# Editing a minibinder against a bacterial iron-containing alcohol dehydrogenase

The binder covers a patchwork of loops, short stretches of strand and helix on a bacterial iron-containing alcohol dehydrogenase, a surface that mixes charged groups with hydrophobic ones. Every structure and binding outcome here is computed rather than measured.

Target: MRTSHGRVSESNVLPDMTPPAGSFNYANPRAIHWGAGSLMRLAPELKRLQVMRVALITTRSLVAEKTLLARVRDAMGDAEAPATELVSQHAPMSEIEAAVEHATEIGVDGIVSFGGGSAIDAGKVTAVKLADRRGLAYRGLPHIAIPTTLSAAELAGGAGFTDDAGDKAGMRDVRLLLDSVIYDPELTLATPMALWLSTGIRALDHAVEGFLADGSHPFSDVMALEAIRRLFDSLPRAKAAPDDIGVRSENQLGAWFSFTLPAASAGGLSHVMGKQIGARHEIPHGVTSCLLMPHVMRYVARQKPERVARLGAATGSVKDAAGDVEALIASLGLPQHIAEYGIGETELRRAAHDLGDRYPAKDLLEIYLAAL

Starting binder: MKAKVTTYNYKDGSFKFVLIYKDEDDDELKTLEREYDGDTDDNEFINKQLQFLDEAEEKAGDLEESSETIIVD

In silico complex, binder last:
């Protein structure tokens, strides 16, 4: 019994595990409202922000939903939206600049974006450009988002757009941050289920890539695992019951939690590889996540097997989190193969080559071919 | 002339903040720059931007601000 009972074993003596020092700017929207009927919070928020004349930025498909648009306009209380600004897919800069000019001419003092990622990103860039004209530092024009997809654009410190040459571009600026977000699931029922579910997989991809990007993070890791658990539970329920408001609300909570992460959504391998083929072949961001995510996860598992295994508690399998994601995507009826988009090995070799300066091109091609 | 801060975002993810201001003491235009490579996440970008804006305001008082996207090969 000598020392084996009272001996400091490897389980009792750990390496010095002093947590790294760090910082986290808690710069998410100042207010988030969620749940059925939360649109009623629009008027109080506009009043708190002292906004009376709104640039309402939305999409052609949502303008065609006259009842939904009227509900948004009627919820503004004492404020009004003198005009509606329409934004096309990928938020072309020419349309943003037109919205800025029009908003200046009619005296807009705040922005409401109603739509998916393109409308929200356009609203964010418009807020910054109007702030530029007014000489404002530290914040953009007041901006409230009412998301209709699970893109999480309302939570990001960056915004994407299409430049005048037709190329994908982006902006990061503190003045892009929203003042408020209203997650009202009642306003999401017109969103096609394929788009809803694919943006849900994009939200899942954000959480997974954020968790896998670097070592542990005391806040982001917790939020990522919870977002993954919620999306795994709630996305199949949305497919089974497309008009269930409670399920749509649960989907929005998962997407919200998926993007509180500091880093990885902008630089993760699934995101980078998906942008490469998505831009060239006009594939939506949510779909590129469906095509690539399981294969990227298998690649990362060879390098960080313990980190990927920790995702398994949230996906349902300790040793095959990538397989769990692949099965989820299949169960949602979403695309799983790059070949479905008419893309073959030749195009994928080119895509991998073009990214090869930043990443091992051989590894990228392996991932693309696995997803073919 | 008001002092101006410009935020530059590059296609490779790198970024730069530039203050241009006139020093009260010598009436010459001065420049302050800080550059960062592309490995910075959104929260860290915002932290660095806010820190630069605070420093710029201490040096130059009231600021104008603008944002540019630059594509660099």
């Amino acid at each position: 019994m000598r020392t084996s009972h009272g001996r400091v074993s490897e389980s009792n003596v750990l390496p010095d595990m002093t947590p790294p020092a760090g910082s986290f700017n808690y710069a998410n929207p100042r207010a988030i409202h969620w749940g059925a009927g939360s649109l009623m919070r629009l008027a109080p928020e506009l009043k708190r922000l002292q906004v009376m004349r709104v640039a309402l930025i939305t999409t052609r498909s949502l303008v065609a939903e006259k009842t939904l648009l009227a509900r948004v306009r009627d919820a503004m209380g004492d404020a009004e939206a003198p005009a509606t600004e329409l934004v096309s897919q990928h938020a072309p800069m020419s349309e943003i600049e037109a919205a800025v000019e029009h908003a200046t001419e009619i005296g807009v003092d705040g922005i409401v974006s109603f739509g998916g990622g393109s409308a929200i990103d356009a609203g964010k860039v418009t807020a910054v450009k109007l702030a530029d004209r007014r000489g404002l530092a530290y914040r953009g024009l007041p901006h409230i988002a009412i998301p209709t997809t699970l893109s999480a654009a309302e939570l990001a410190g960056g915004a994407g757009f299409t430049d005048d040459a037709g190329d994908k571009a982006g902006m990061r600026d503190v003045r892009l941050l929203l003042d408020s977000v209203i997650y009202d699931p009642e306003l999401t029922l017109a969103t096609p289920m394929a788009l809803w579910l694919s943006t849900g997989i994009r939200a899942l991809d954000h959480a997974v890539e954020g968790f896998l990007a670097d070592g542990s993070h005391p806040f982001s890791d917790v939020m990522a695992l919870e977002a993954i658990r919620r999306l795994f539970d709630s996305l199949p329920r949305a497919k089974a019951a497309p008009d269930d408001i409670g399920v749509r609300s649960e989907n929005q909570l998962g997407a919200w939690f998926s993007f509180t992460l500091p880093a990885a959504s902008a630089g993760g391998l699934s995101h980078v590889m998906g942008k490469q083929i998505g831009a060239r072949h006009e594939i939506p961001h949510g779909v590129t996540s469906c095509l690539l995510m399981p294969h990227v996860m298998r690649y990362v598992a060879r390098q960080k097997p313990e980190r990927v295994a920790r995702l398994g508690a949230a996906t349902g399998s300790v040793k095959d989190a990538a397989g769990d994601v692949e099965a989820l995507i299949a169960s949602l009826g979403l695309p799983q193969h790059i070949a479905e988009y008419g893309i073959g090995e030749t195009e994928l070799r080119r895509a991998a080559h073009d990214l090869g300066d930043r990443y091992p091109a051989k590894d990228l091609l392996e991932i693309y071919l696995a997803a073919l | 002339m008001k002092a101006k801060v410009t935020t530059y975002n590059y296609k490779d993810g790198s970024f730069k903040f530039v203050l241009i201001y006139k020093d009260e003491d010598d009436d010459e235009l001065k420049t302050l720059e800080r550059e960062y490579d592309g490995d910075t996440d959104d929260n860290e970008f915002i932290n660095k931007q806010l820190q630069f804006l605070d420093e710029a305001e201490e040096k130059a008082g009231d600021l104008e601000e603008s944002s540019e996207t630059i594509i660099v090969d």

The 73-residue binder lays its first helix along target Tyr138 and Arg172 to Val174, with its fourth strand alongside. Residues numbered above 73 belong to the target, and lower numbers are the binder's unless stated otherwise.

## 1. T40S+S66T

T40S+S66T, applied to the starting binder, yields a tighter predicted binder and becomes the running best. Loop position 40 hydrogen-bonds to Arg172 through its backbone with either side chain. On strand 4, Ser66 only grazes Asp132 and Arg175, whereas Thr66 packs against Ala137. Threonine's extra methyl and preference for strands may help, though the edits are not tested separately. Nearby, Ile70 gains contact with Met171, while Glu65 stops packing on Ala137 and Arg175.

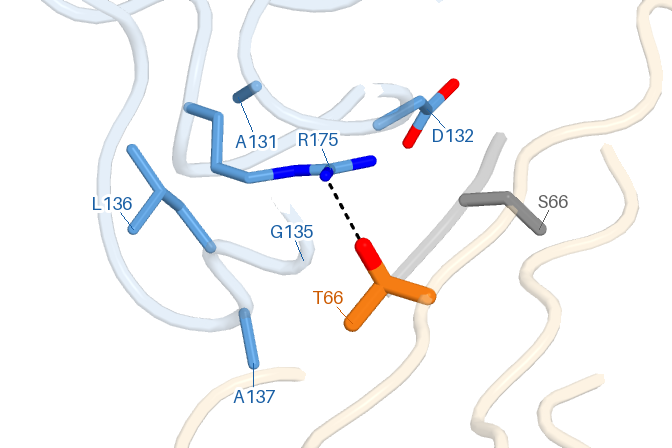
S66T near target Gly135, Ala137 and Arg175, with the old side chain in gray (overlaid on the new pose), the new one in orange and target residues in blue. Dashes in these pictures mark polar contacts in a single prediction; the text follows the consensus of the predictions, so the two can differ.

## 2. N47Q+L63D

If I had to sum up the prediction for N47Q+L63D in a word, it'd be neutral, so the running best stands. On helix 1, the longer Gln47 packs against target Asn25, which Asn47 only brushes. In a loop, Asp63 gives up leucine's faint contact with Gly135, Ala137 and Tyr138. Both positions appear peripheral.

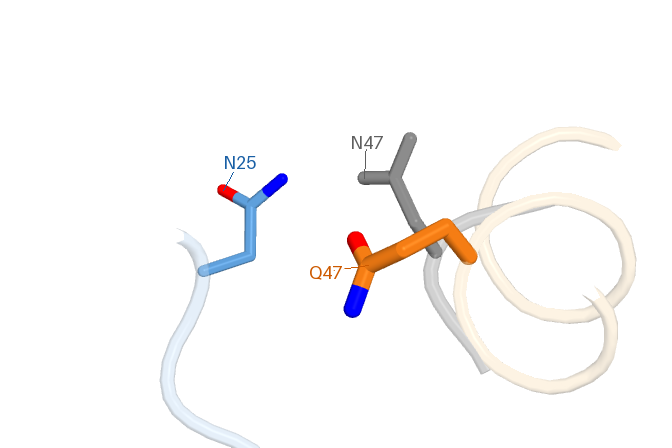
N47Q beside target Asn25.

## 3. L63G+E65L

Summary line: L63G+E65L and predicted binding. Direction: upward, and both edits are carried forward. Gly63 makes no lasting contact. On strand 4, Glu65 by now only skims Gly135, but Leu65 packs against Ala137, whose methyl group plausibly suits a hydrocarbon neighbor better than a carboxylate. Glycine may also relax the loop, so the credit cannot be divided. Thr69 now engages Met171 and Asp173, although it also does so in the neutral mutant 2.

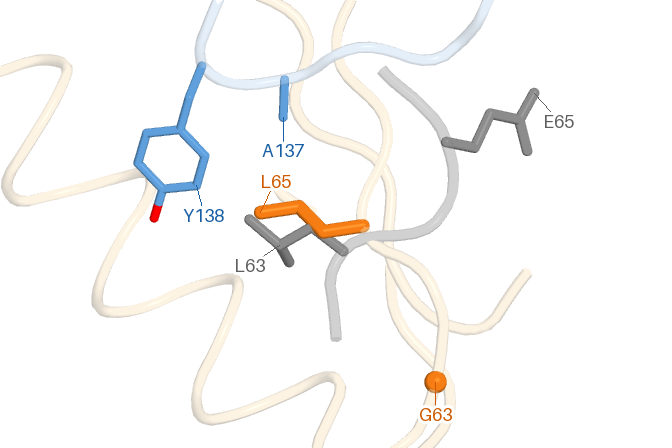
E65L and L63G near target Ala137 and Tyr138, with the old binder overlaid on the new pose.

## 4. Q49W+L53A

Applied to the running best, Q49W+L53A strongly disfavors predicted binding and is dropped. Both positions lie on helix 1. Gln49 packs on Asp173 and Val174 and hydrogen-bonds to the Val174 backbone; the bulky tryptophan keeps only the Val174 packing. Ala53 still touches Tyr138 but loses leucine's Ala137 contact and backbone bond to Tyr138. The backbone bond from Gly13 to Arg172 also goes, as does Ile46's packing on Leu177, suggesting a wider disturbance.

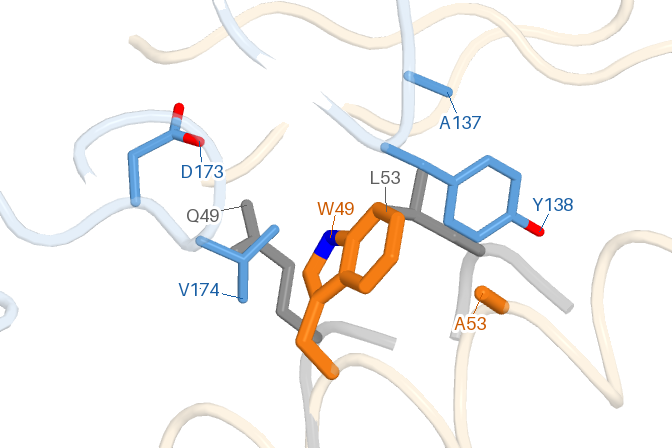
Q49W and L53A facing target Ala137, Tyr138, Asp173 and Val174.

## 5. D41Q+L53M

D41Q+L53M yields a looser predicted binder and is set aside. Loop residue Asp41 hardly meets the target, while Gln41 reaches Ala264. Met53 preserves leucine's packing on Ala137 and Tyr138 but not its backbone bond. Ile46 loses Val174 and Leu50 loses Tyr138, so the helix may sit less snugly.

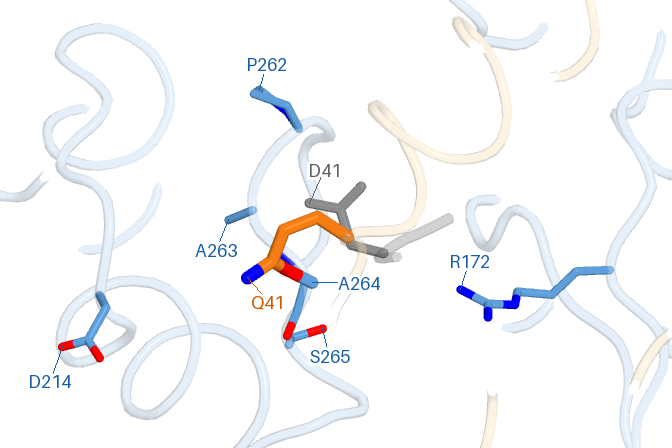
D41Q near target Arg172, Pro262, Ala264 and Ser265.

## 6. F45Q+D54W

In a word, the prediction for F45Q+D54W is worse, and by a wide margin. On helix 1, Gln45 still packs on Arg172 and adds a hydrogen bond, but lacks the aromatic face that can favor an arginine. Trp54 replaces aspartate's hydrogen bonds to Tyr138 with packing, and Ile46 loses Leu177. The lost ring or the added bulk could be responsible, and neither edit is kept.

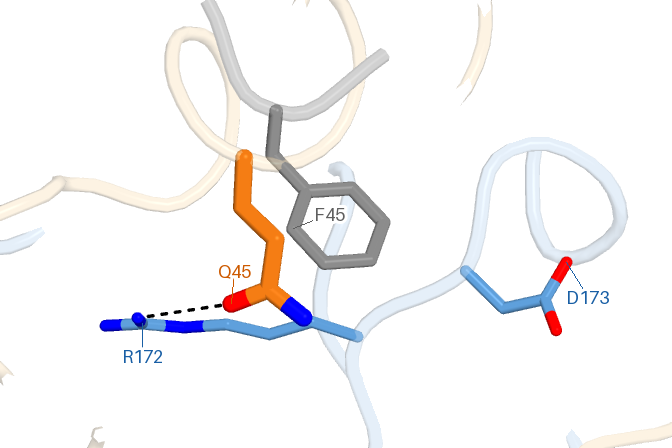
F45Q beside target Arg172 and Asp173.

## 7. L53M+S67E

Summary line: L53M+S67E and predicted binding. Direction: none, leaving the running best in place. Met53 retains only the Tyr138 packing. On strand 4, Ser67 touches Ala137 and bonds to Arg175 through its backbone. Glu67 forms a salt bridge with Arg175 and a backbone bond with Leu136, but sits near the like-charged Asp173. Gains and losses may cancel. Since methionine is tolerated here, D41Q becomes the likelier culprit in mutant 5.

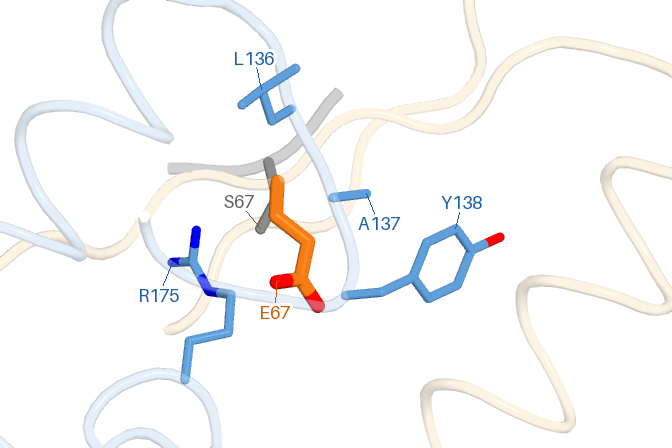
S67E among target Leu136, Ala137, Tyr138 and Arg175.

## 8. D41E+Q49S

D41E+Q49S is predicted to disfavor binding heavily and is discarded. Glu41 gains packing on Pro262. Ser49 still touches Val174, but seems too short for glutamine's backbone-directed hydrogen bond and Asp173 contact. Gly13 loses its bond to Arg172, and Lys11 its salt bridge with Asp167. Both a larger and a smaller residue at 49 have now fared badly, though each came with a second edit.

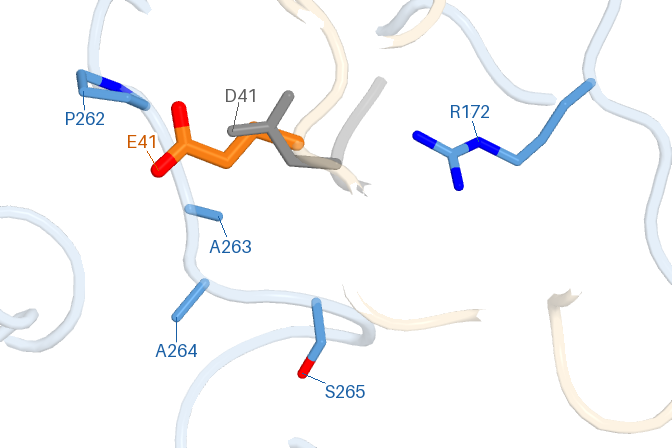
D41E near target Arg172 and Pro262 to Ser265.

## 9. K11R+N43L

K11R+N43L yields a binder predicted to match the running best, which stays. In a loop, Arg11 exchanges lysine's salt bridge with Asp167 for one with Asp163 and bonds to the Lys168 backbone. On helix 1, Leu43 packs against Leu261 and Pro262, which asparagine only grazes. The contacts do not explain why this hydrophobic match brings no net gain.

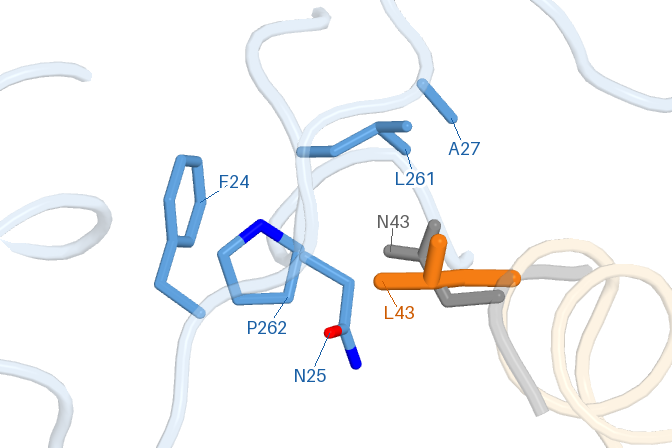
N43L near target Asn25, Leu261 and Pro262.

## 10. D42E+I71W

My one-word summary of the prediction for D42E+I71W is worse, so it goes no further. Early in helix 1, Asp42 bonds to the Gly158 backbone and forms a salt bridge with Arg172. The longer Glu42 bonds to both Gly157 and Gly158 but abandons the arginine. On strand 4, Trp71 keeps isoleucine's Phe161 contact while trading Met171 for Ala169 and Gly170. Lys11 also loses its salt bridge. Either larger side chain may overshoot its site.

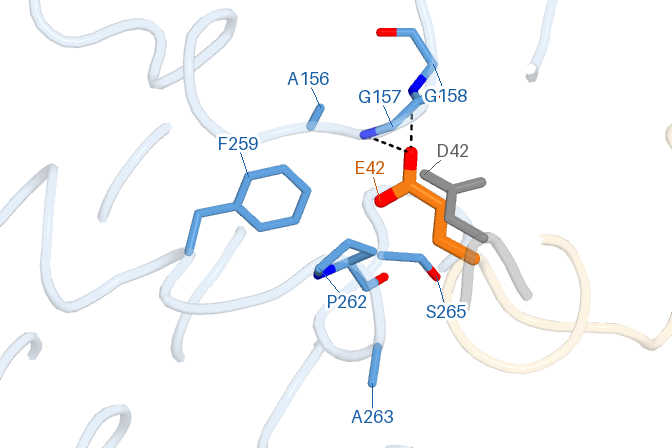
D42E beside target Gly157, Gly158 and Pro262.

## 11. F15Q+S67Q

Summary line: F15Q+S67Q and predicted binding. Direction: steeply downward, and the pair is dropped. On strand 2, Phe15 scarcely touches Arg172, whereas Gln15 bonds to its backbone. Gln67 packs on Ala137 and Arg175 without serine's backbone bond. Gly13 again loses Arg172. Because the similarly sized Glu67 is tolerated, suspicion leans toward removing Phe15, which may support the binder's own fold.

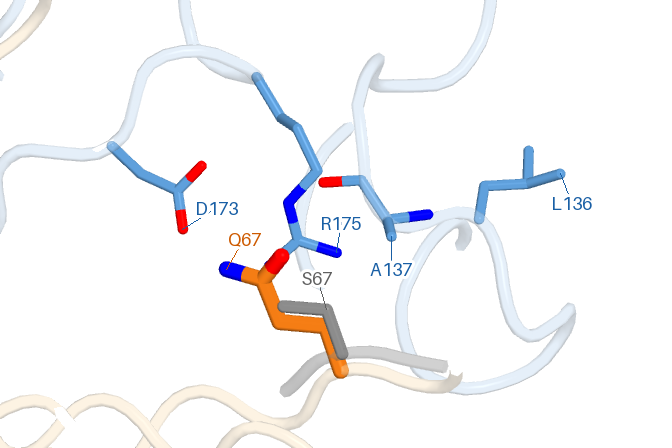
S67Q among target Leu136, Ala137, Asp173 and Arg175.

## 12. N43Q+D73A

Applied to the running best, N43Q+D73A is binding-neutral in the prediction and is not adopted. Gln43 extends asparagine's light touch into a hydrogen bond with the backbone of target Asn25. At the C-terminus, Ala73 removes a negative side chain near Asp163. Both changes look helpful, but solvent may blunt such effects at the rim.

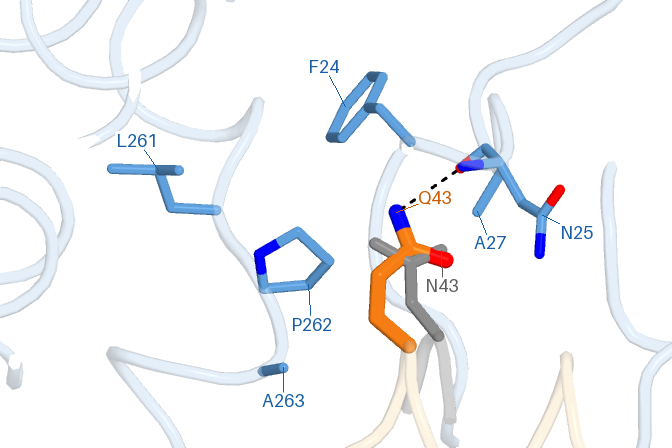
N43Q near target Asn25, Leu261 and Pro262.

## 13. S40Y+D54E

S40Y+D54E yields a predicted binder equivalent to the running best, which is retained. Tyr40 keeps the backbone bond to Arg172, as serine and threonine do. Glu54 loses aspartate's hydrogen bonds and only brushes Tyr138. Those bonds therefore seem dispensable, making their loss an unlikely sole explanation for mutant 6.

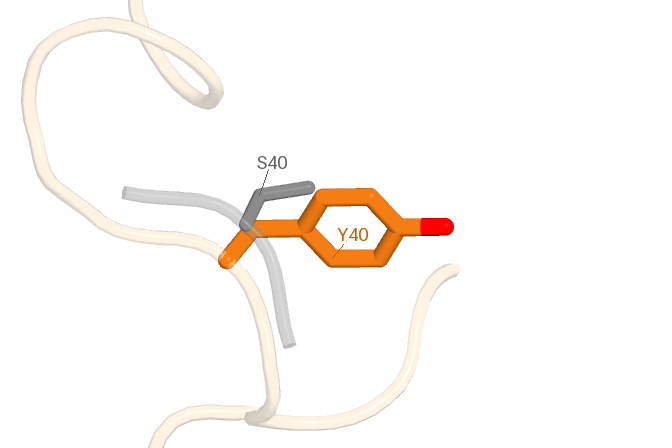
S40Y, with no target residue close enough to be drawn.

## What this target wants

The best design overall is mutant 3, carrying T40S+L63G+E65L+S66T. Its predicted binding is far better than that of the start, and its interface is modelled with confidence.

Final binder: MKAKVTTYNYKDGSFKFVLIYKDEDDDELKTLEREYDGDSDDNEFINKQLQFLDEAEEKAGDGELTSETIIVD

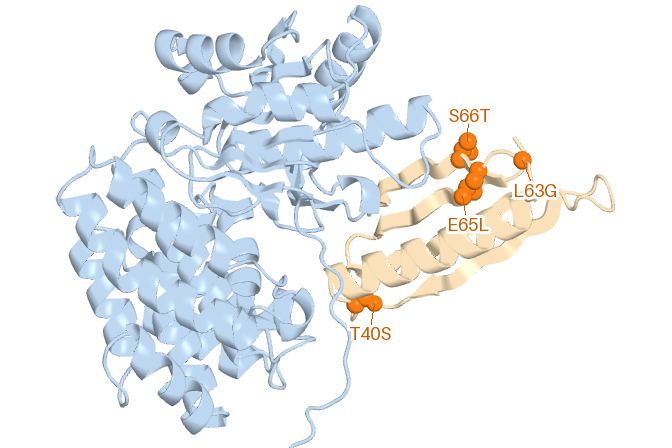
The final complex, with the target in pale blue, the binder in pale orange and the changed side chains as orange spheres.

Because edits come in pairs, lessons about single positions remain inferences. The predictions favor surrounding Arg172 with a short acid at 42, an aromatic ring at 45 and backbone hydrogen bonds from Gly13 and position 40. Along helix 1, they favor Gln49 reaching the Val174 backbone, with the aliphatic Ile46, Leu50 and Leu53 covering Leu177, Val174 and Tyr138. On strand 4, they favor uncharged Leu65 and Thr66 beside Ala137 and Gly135, and Ile71 against Phe161 and Met171.

Positions 40, 43, 47, 63 and 73 appear permissive, and extra contacts at the rim earn little. The predictions argue against tryptophan at 49, 54 or 71, shrinking 49 or 53, lengthening 41 or 42, and replacing Phe15 or Phe45 with glutamine.